A glutamate on a helix, ringed by the loops of a nanobody, stands out in an arginine-rich site on the target, a methyltransferase domain-containing protein from Suessiales. All structures and binding outcomes here are computed predictions, untested by experiment.

Target sequence: MLPRRLVLCGRTREYRRAAAELPLKLGSRVLEVGCHEGLTTALLSERFGPAHVLGVDRSAAAVSAARTRFPGLSFDVLDVNMPGGIQSRLQALSLLCRGPGPETEDNGFRACFLDLGGDAKLSAVLQAVAELRQLPGLELLVVKSEALLRLRRDSALVASSFSTAPSTKSQTRPMLREQLLVRTQIRWSAAHEVVE

Starting nanobody: QVQLQESGGGLVQPGGSLRLSCAASGRTGRILYVSWFRQAPGKEREFVATAFWRRNTVFYADSVQGRFTVSRDNAKNTVYLQMNSLKPEDTAVYYCAIMDIQPDFGFAEYWGQGTQVTVSS

The two are predicted to dock like this:
């Protein structure tokens, strides 16, 4: 199931603003992937409660620094792009989360914040997004990536509800207008590495 | 310019109490959390407590749990560390650190110069 919202941020301050202000139900469990030394995780923990927030990072040194600075918050070492499925690895970690959740769904992170760092390759960011979108119950995914934001801005969307056009004596169907919208929006530069 | 000052340290006998204060002026951001650290001679700096400003949540190091209490006065922007049942191993310089969120969502961290606490007979 796809998340309800995917939010792209290019810079750290926009990402932190999203962490502080984007609407989310109180009591939500929140995951930060790429927590580094825990500063944004602390902001999320202030907002949602320490028992509802888990920060993970592939760097054991960063996680150790985060645990030292914030000993009451939850951090663990995890590489989101490691083979073997992130869902089962996070499921094991979420059993260690201190938040309750007995009702139905034991392990529902409702939101995830993804920041692999400013030097992360677009391919690594896209791989992480693909994995995180598979998390059951996820409603919000916030991604800090200038590369992904740029890809989105360079893209076009074909409008499928383009139906304004009957004129003339017959009410013809406006089937061809969707194709016209594709041409008006972009200049694809040389990004032809899309693979099916 | 931000000025952060700890006060309230001193010499006390084992079993005694002290209250440290941490006050800051000149800040432009919102406090996210306040932390207390301490450093004994020849040892690394050690976590004591962290309090989120907008929650009633305070985390304590195991070595001080139950003996130390953080409180705050929002009107004076002052944080207190009440230290009870003091032991000789609590002897250290105590530091207050404040983490602010700036209006542009940058983080700024301020440290005081420290106040000496000595617990001895």
């Amino acid at each position: 199931m796809l998340p309800r919202r995917l939010v792209l941020c290019g810079r750290t301050r926009e990402y932190r603003r999203a962490a502080a202000e984007l609407p989310l139900k109180l009591g939500s469990r929140v995951l930060e992937v790429g927590c580094h030394e825990g500063l944004t995780t602390a902001l999320l923990s202030e907002r949602f409660g320490p028992a509802h927030v888990l920060g993970v990072d592939r760097s054991a040194a960063a996680v150790s620094a985060a645990r030292t600075r914030f000993p009451g918050l939850s951090f663990d070492v995890l590489d989101v792009n490691m083979p073997g499925g992130i869902q089962s690895r996070l499921q094991a970690l979420s059993l260690l989360c201190r938040g309750p959740g007995p009702e139905t769904e034991d392990n529902g992170f409702r939101a995830c914040f993804l920041d692999l760092g400013g030097d992360a390759k677009l391919s690594a960011v896209l791989q992480a997004v693909a994995e995180l979108r598979q998390l059951p119950g996820l409603e919000l995914l916030v991604v800090k990536s200038e590369a992904l934001l740029r890809l989105r801005r360079d893209s076009a969307l074909v409008a499928s509800s383009f139906s304004t056009a009957p004129s003339t004596k017959s009410q013809t169907r406006p089937m061809l207008r969707e194709q016209l919208l594709v041409r008006t929006q972009i200049r694809w530069s040389a990004a032809h590495e899309v693979v099916e | 310019q931000v000025q952060l000052q700890e006060s309230g340290g001193g010499l006390v006998q084992p079993g005694g109490s002290l209250r440290l204060s941490c006050a800051a002026s000149g800040r432009t951001g919102r406090i996210l959390y306040v932390s207390w650290f301490r450093q004994a001679p020849g040892k690394e700096r050690e976590f004591v407590a962290t309090a989120f400003w907008r929650r009633n949540t305070v985390f304590y190091a195991d070595s001080v749990q139950g003996r130390f209490t953080v409180s705050r006065d929002n009107a004076k922007n002052t944080v207190y560390l009440q230290m009870n049942s003091l032991k000789p191993e609590d002897t250290a310089v105590y530091y207050c650190a404040i983490m602010d969120i700036q209006p542009d969502f940058g983080f700024a961290e301020y440290w005081g110069q420290g106040t000496q606490v000595t617990v001895s007979s």

Numbering runs sequentially along each chain, without an antibody scheme. That glutamate is target E46, and it starts in a salt bridge with binder R30. The binder's CDR2 lies near target P50 and L73, while CDR3 reaches the helix bearing target R16. Each round makes one or more substitutions in the incumbent, the best nanobody so far.

Is binding impaired by R30W? Yes, it is predicted to be impaired, and the starting design remains the incumbent. In CDR1, the arginine's salt bridge with target E46 gives way to tryptophan packing against target A20 and L43, while binder F107 loses its contact with that leucine. The new nonpolar contacts apparently do not repay the lost charge pair.

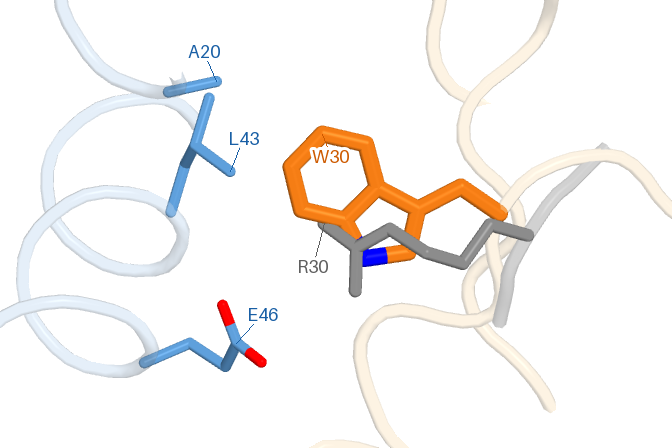
R30W beside target A20, L43 and E46, with the old side chain in gray, the new one in orange and target residues in blue. The close-ups each come from a single predicted structure, whose polar contacts are dashed; the description keeps to bonds found in a majority of the models.

If R54G were made, would you call the result a stronger or weaker binder? Far weaker, by prediction, so it is discarded. This CDR2 arginine only grazes target E46. Glycine makes a backbone hydrogen bond to that residue, and binder I101 gains contact with target L43, so the contacts do not explain the loss. Removing a positive charge near the glutamate, or loosening the loop, may be responsible.

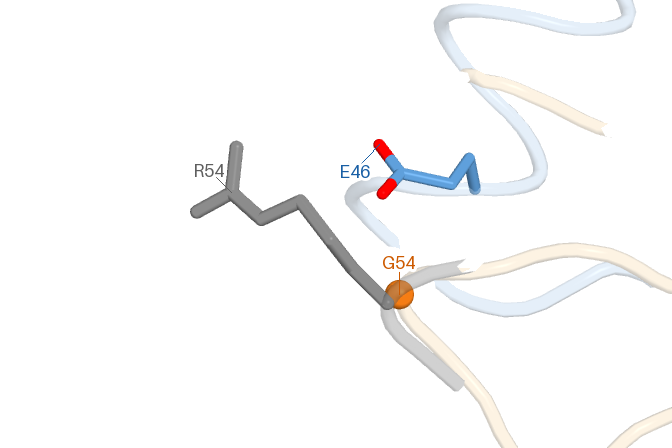
R54G beside target E46.

If we make F107Q, do we lose affinity? Yes, predicted affinity falls, and F107 stays. The CDR3 ring rests against target R16, L39 and L43, whereas glutamine keeps only L39. Binder D104 also loses its salt bridge with target R13, although binder F105 gains a backbone hydrogen bond to target R16. A patch made of leucines and an arginine's aliphatic stem probably suits a nonpolar ring better than an amide.

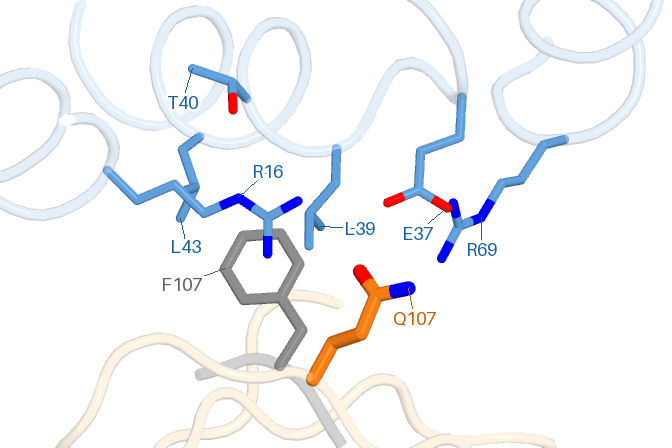
F107Q among target R16, L39, L43 and R69.

Does Y33S compromise recognition of the target? No, modelled recognition improves, and this variant becomes the incumbent. The CDR1 tyrosine hydrogen-bonds to target R69 and leans on target F70, while serine makes no lasting contact. Its neighbours rearrange: binder F52 trades target A42 and E46 for F70, binder R55 reaches target F48, binder M99 meets target L39, and binder L32 leaves target L43. The smaller side chain may let the surrounding loops settle more favorably.

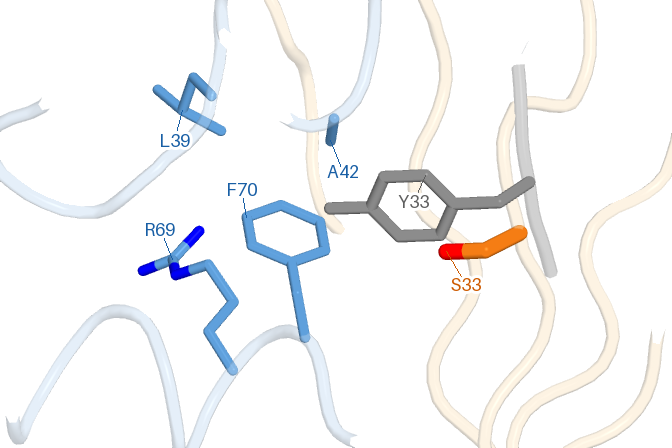
Y33S with target L39, A42, R69 and F70.

Should I101E be considered a gain-of-binding variant? No, it is predicted to lose binding by a wide margin and is dropped. The CDR3 isoleucine only brushes target L43 and E46. With glutamate, the nanobody cannot be placed reliably, so there are no new contacts to interpret. Repulsion from target E46 is one plausible cause.

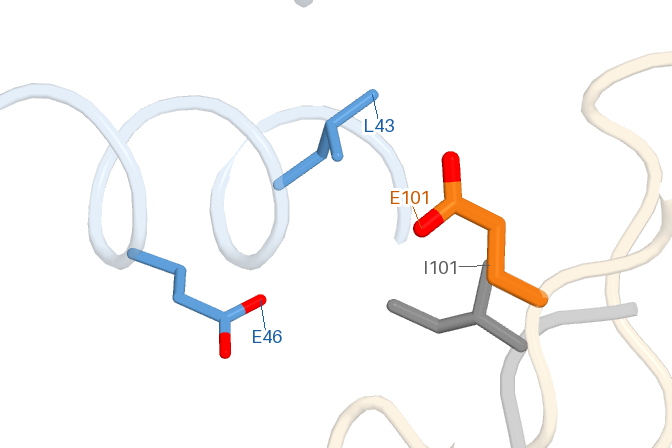
I101E near target L43 and E46.

Is binding impaired by R30N? Yes, the prediction is for impaired binding, so R30 stays. Asparagine forfeits the salt bridge to target E46 and finds no stable partner. Binder R54 and R55 pick up contacts with that glutamate, while binder F52 leaves target F70. Since a large aromatic and a small amide both fall short here, arginine's charge and reach seem to be what matters.

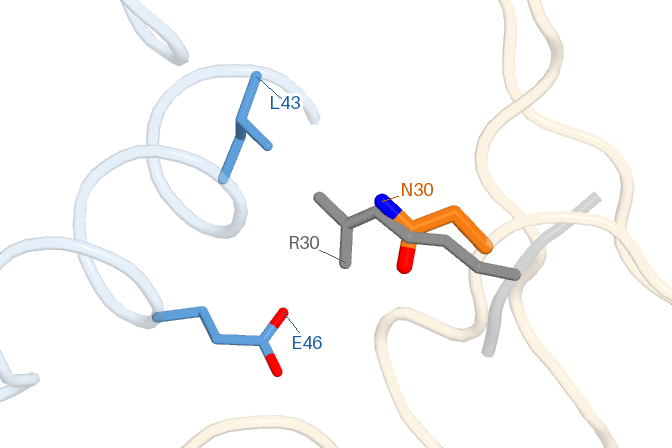
R30N beside target L43 and E46.

Would E109D give a stronger or weaker binder? Neither; predicted binding is comparable, and the incumbent is unchanged. Either acid at this CDR3 position forms a salt bridge with target R69, suggesting that the pairing tolerates a shorter side chain. Elsewhere, binder R55 gains packing against target E46 and binder F52 loses target F70.

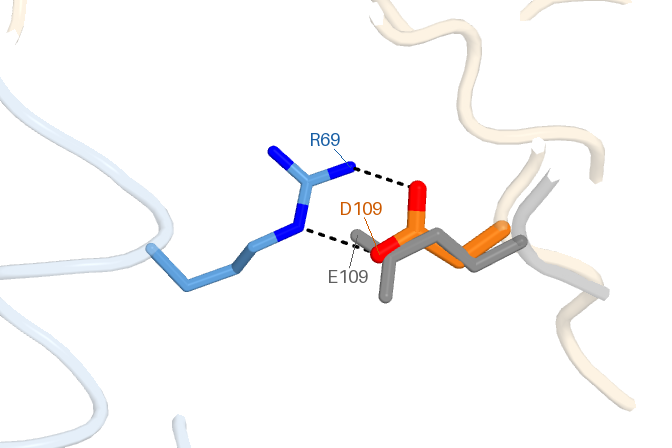
E109D with target R69.

If we make R55T and E109D together, do we lose affinity? No, computed affinity is kept, though the pair is not carried forward. In CDR2, R55 hydrogen-bonds to the backbone of target E46 and R47 and lies against F48 and G49, whereas threonine scarcely reaches E46. Binder D109 keeps the salt bridge with target R69 and adds packing, and binder S35 gains a hydrogen bond to the same arginine. Those gains may offset the CDR2 losses.

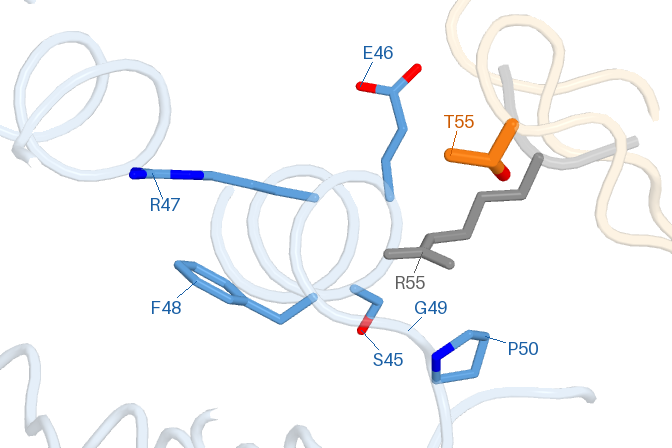
R55T along target S45, E46, R47, F48, G49 and P50.

Do I31R and F107H together compromise recognition of the target? Yes, predicted recognition is compromised, and neither is kept. Position 31 in CDR1 only skims target E46 with either side chain. Histidine at 107 retains target L39 and hydrogen-bonds to target R69, but gives up target R16, and the salt bridge from binder E109 disappears. The contacts cast more suspicion on the histidine, although this round cannot separate the two substitutions.

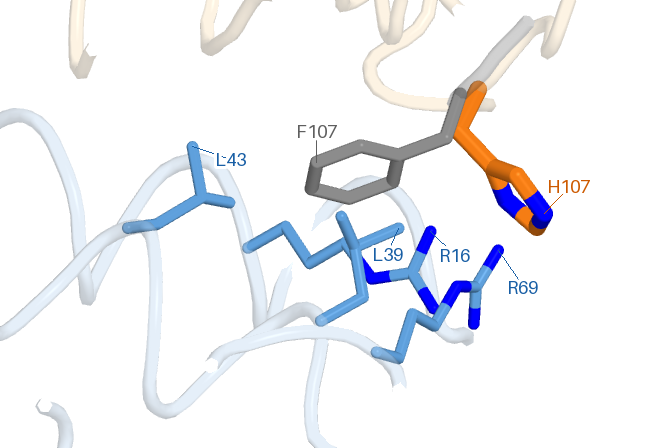
F107H among target R16, L39, L43 and R69.

Should F105Y with G106E be considered a gain-of-binding variant? Yes, it gains predicted binding, and both CDR3 substitutions enter the incumbent. Tyrosine preserves the backbone hydrogen bond to target R16 and the packing along R16, R17 and A20, and adds a hydrogen bond to target E21. Position 106 hardly touches target R16 before or after, though an acid could complement the nearby arginines. Either substitution, or both, could account for the gain.

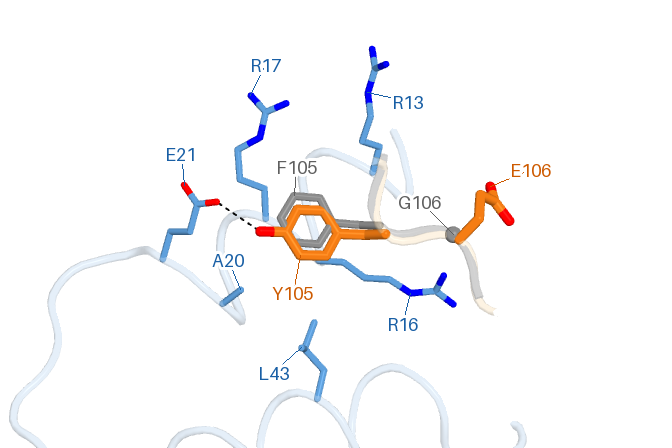
F105Y and G106E beside target R13, R16, R17, A20 and E21.

Is binding impaired by the reversion Y105F? No, it is predicted to be preserved, and the incumbent keeps Y105. Phenylalanine loses the hydrogen bond to target E21 but holds the other contacts with target R16, R17 and A20. The hydroxyl therefore looks dispensable. That makes G106E the likelier source of the previous gain, perhaps through longer-range attraction, since its direct contact is minimal.

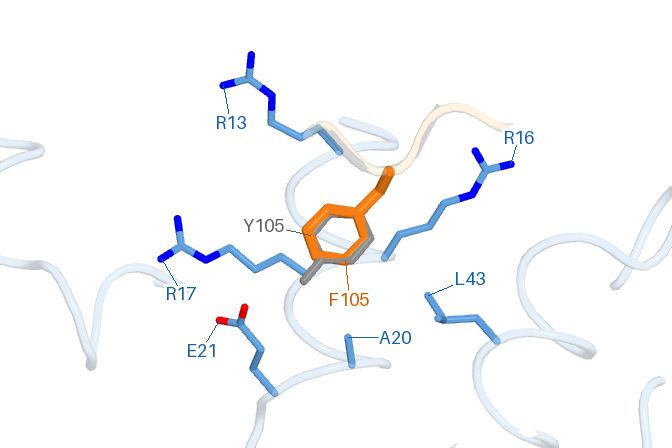
Y105F beside target R16, R17, A20 and E21.

If R55T were now made alone, would you call the result a stronger or weaker binder? Weaker, as modelled, so R55 stays. Its hydrogen bonds to the backbone of target E46 and R47 vanish, along with its packing against E46 and G49. Binder T50 gains target P71, while binder L32 loses target A42. The same substitution is neutral alongside E109D in the earlier incumbent, so its cost seems to depend on what the rest of the interface can make up.

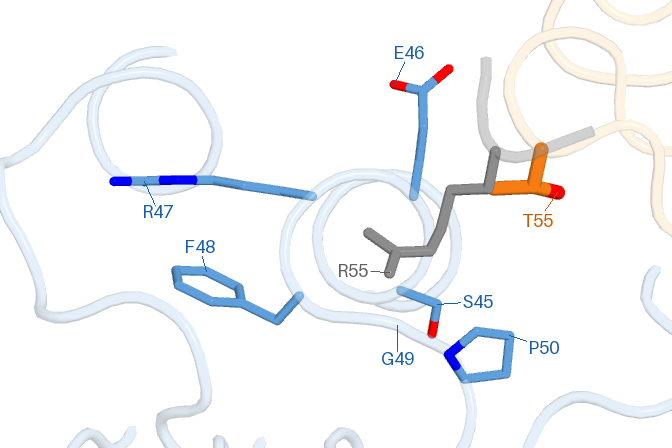
R55T with target E46, R47, F48 and G49.

If we make F59Y, do we lose affinity? No, expected affinity is kept, and the incumbent stands. The CDR2 phenylalanine lies over target P50 and G72, and tyrosine retains only G72. An aromatic ring against this target loop appears to serve about equally well with or without a hydroxyl.

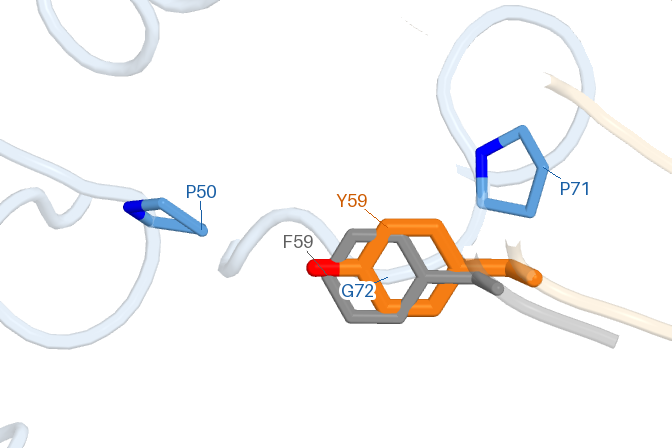
F59Y near target P50, P71 and G72.

Do F52L and F107H together compromise recognition of the target? Yes, predicted recognition is severely compromised, and both are discarded. In CDR2, position 52 exchanges target L73 for S45, while histidine at 107 again keeps target L39 and loses R16. The nanobody shifts on the target, and binder F59 picks up target L73. Replacing both phenyl rings may unseat the interface, but neither substitution is tested alone.

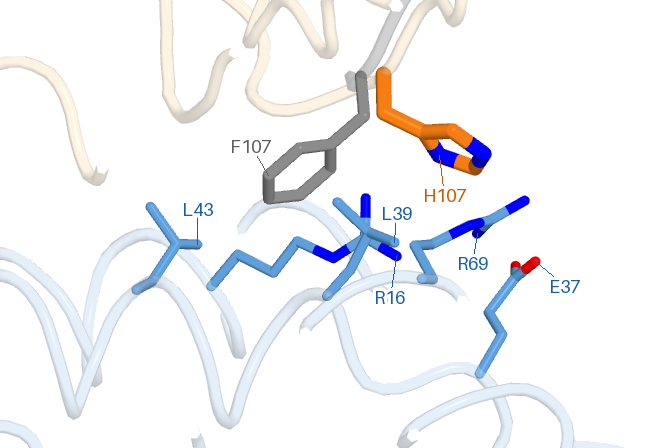
F107H with target R16, E37, L39, L43 and R69.

Should F52Y be considered a gain-of-binding variant? Yes, it is predicted to gain binding and becomes the incumbent. Tyrosine keeps the contact with target L73, adds packing against F70 and hydrogen-bonds to the backbone of P71. Binder T50 also settles against that proline. The likely advantage is that the ring still fits the nonpolar loop while its hydroxyl finds a backbone partner.

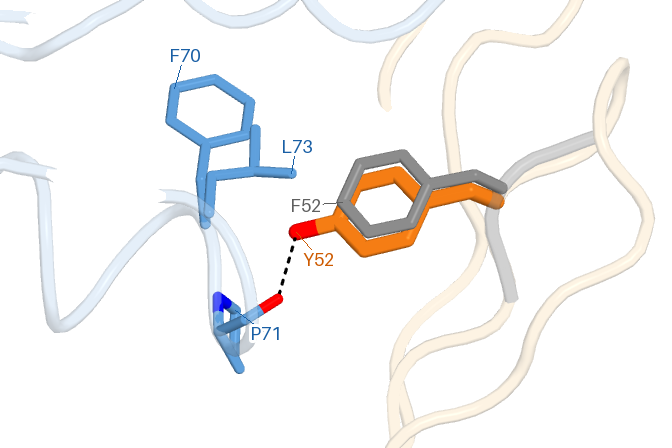
F52Y beside target F70, P71 and L73.

Is binding impaired by L32F with M99Q? No, computed binding is preserved, but the pair is not adopted. In CDR1, phenylalanine adds target A42 and L43 to the leucine's contacts with E46 and F70. In CDR3, glutamine gives up methionine's contact with target L39, stays against R69 and F70, and hydrogen-bonds to R69 and its backbone. Binder F107 loses target R16, while binder D104 and Y105 gain packing. These exchanges may simply balance.

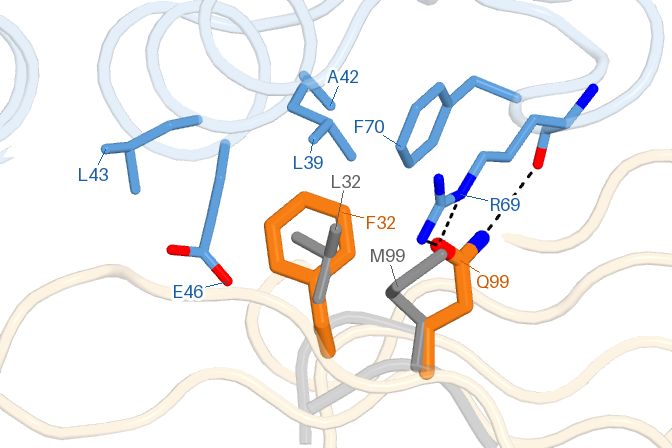
L32F and M99Q among target L39, A42, L43, E46, R69 and F70.

Would L32F alone give a stronger or weaker binder? Neither; it is predicted to be comparable, so L32 stays. The ring keeps target E46 and gains A42 and L43, but loses F70. Binder R55 trades its contacts with target R47 and G49 for S45 and P50. Extra bulk seems to redistribute contacts without benefit, which also suggests that M99Q is roughly neutral alongside it.

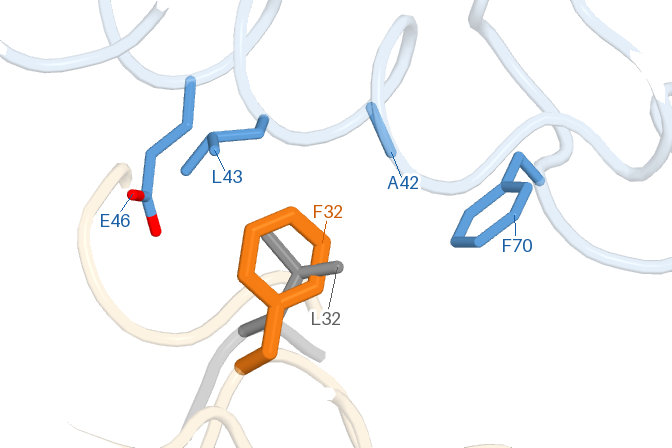
L32F with target A42, L43, E46 and F70.

The best design overall carries Y33S, F52Y, F105Y and G106E. It is predicted to bind far better than the starting nanobody, and its interface is modelled with confidence.

Final sequence: QVQLQESGGGLVQPGGSLRLSCAASGRTGRILSVSWFRQAPGKEREFVATAYWRRNTVFYADSVQGRFTVSRDNAKNTVYLQMNSLKPEDTAVYYCAIMDIQPDYEFAEYWGQGTQVTVSS

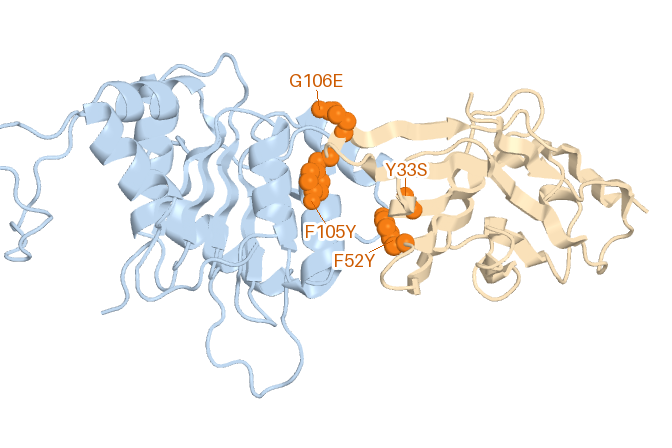
The whole final complex, with the target in pale blue, the binder in pale orange and side chains that differ from the start as orange spheres.

For this target, the predictions favor a binder that surrounds target E46 with arginines. In the final complex, binder R30 and R54 both form salt bridges with it, and binder R55 holds the adjoining target backbone. They also favor aromatic rings: tyrosine at binder position 52 for the target loop from F70 to L73, phenylalanine at 107 for target R16 and L39, and either ring at 59 and 105. A small serine is preferred to tyrosine at binder position 33, and glutamate at 106 probably suits the arginine-rich helix. Binder positions 32, 99 and 109 tolerate the alternatives tried.

The predictions disfavor removing the arginines around target E46, placing an acid near it at binder position 101, or putting a polar side chain at 107. They also caution against treating a light contact as expendable, since some of the largest predicted losses come at binder positions 54 and 101, which hardly touch the target when they are replaced.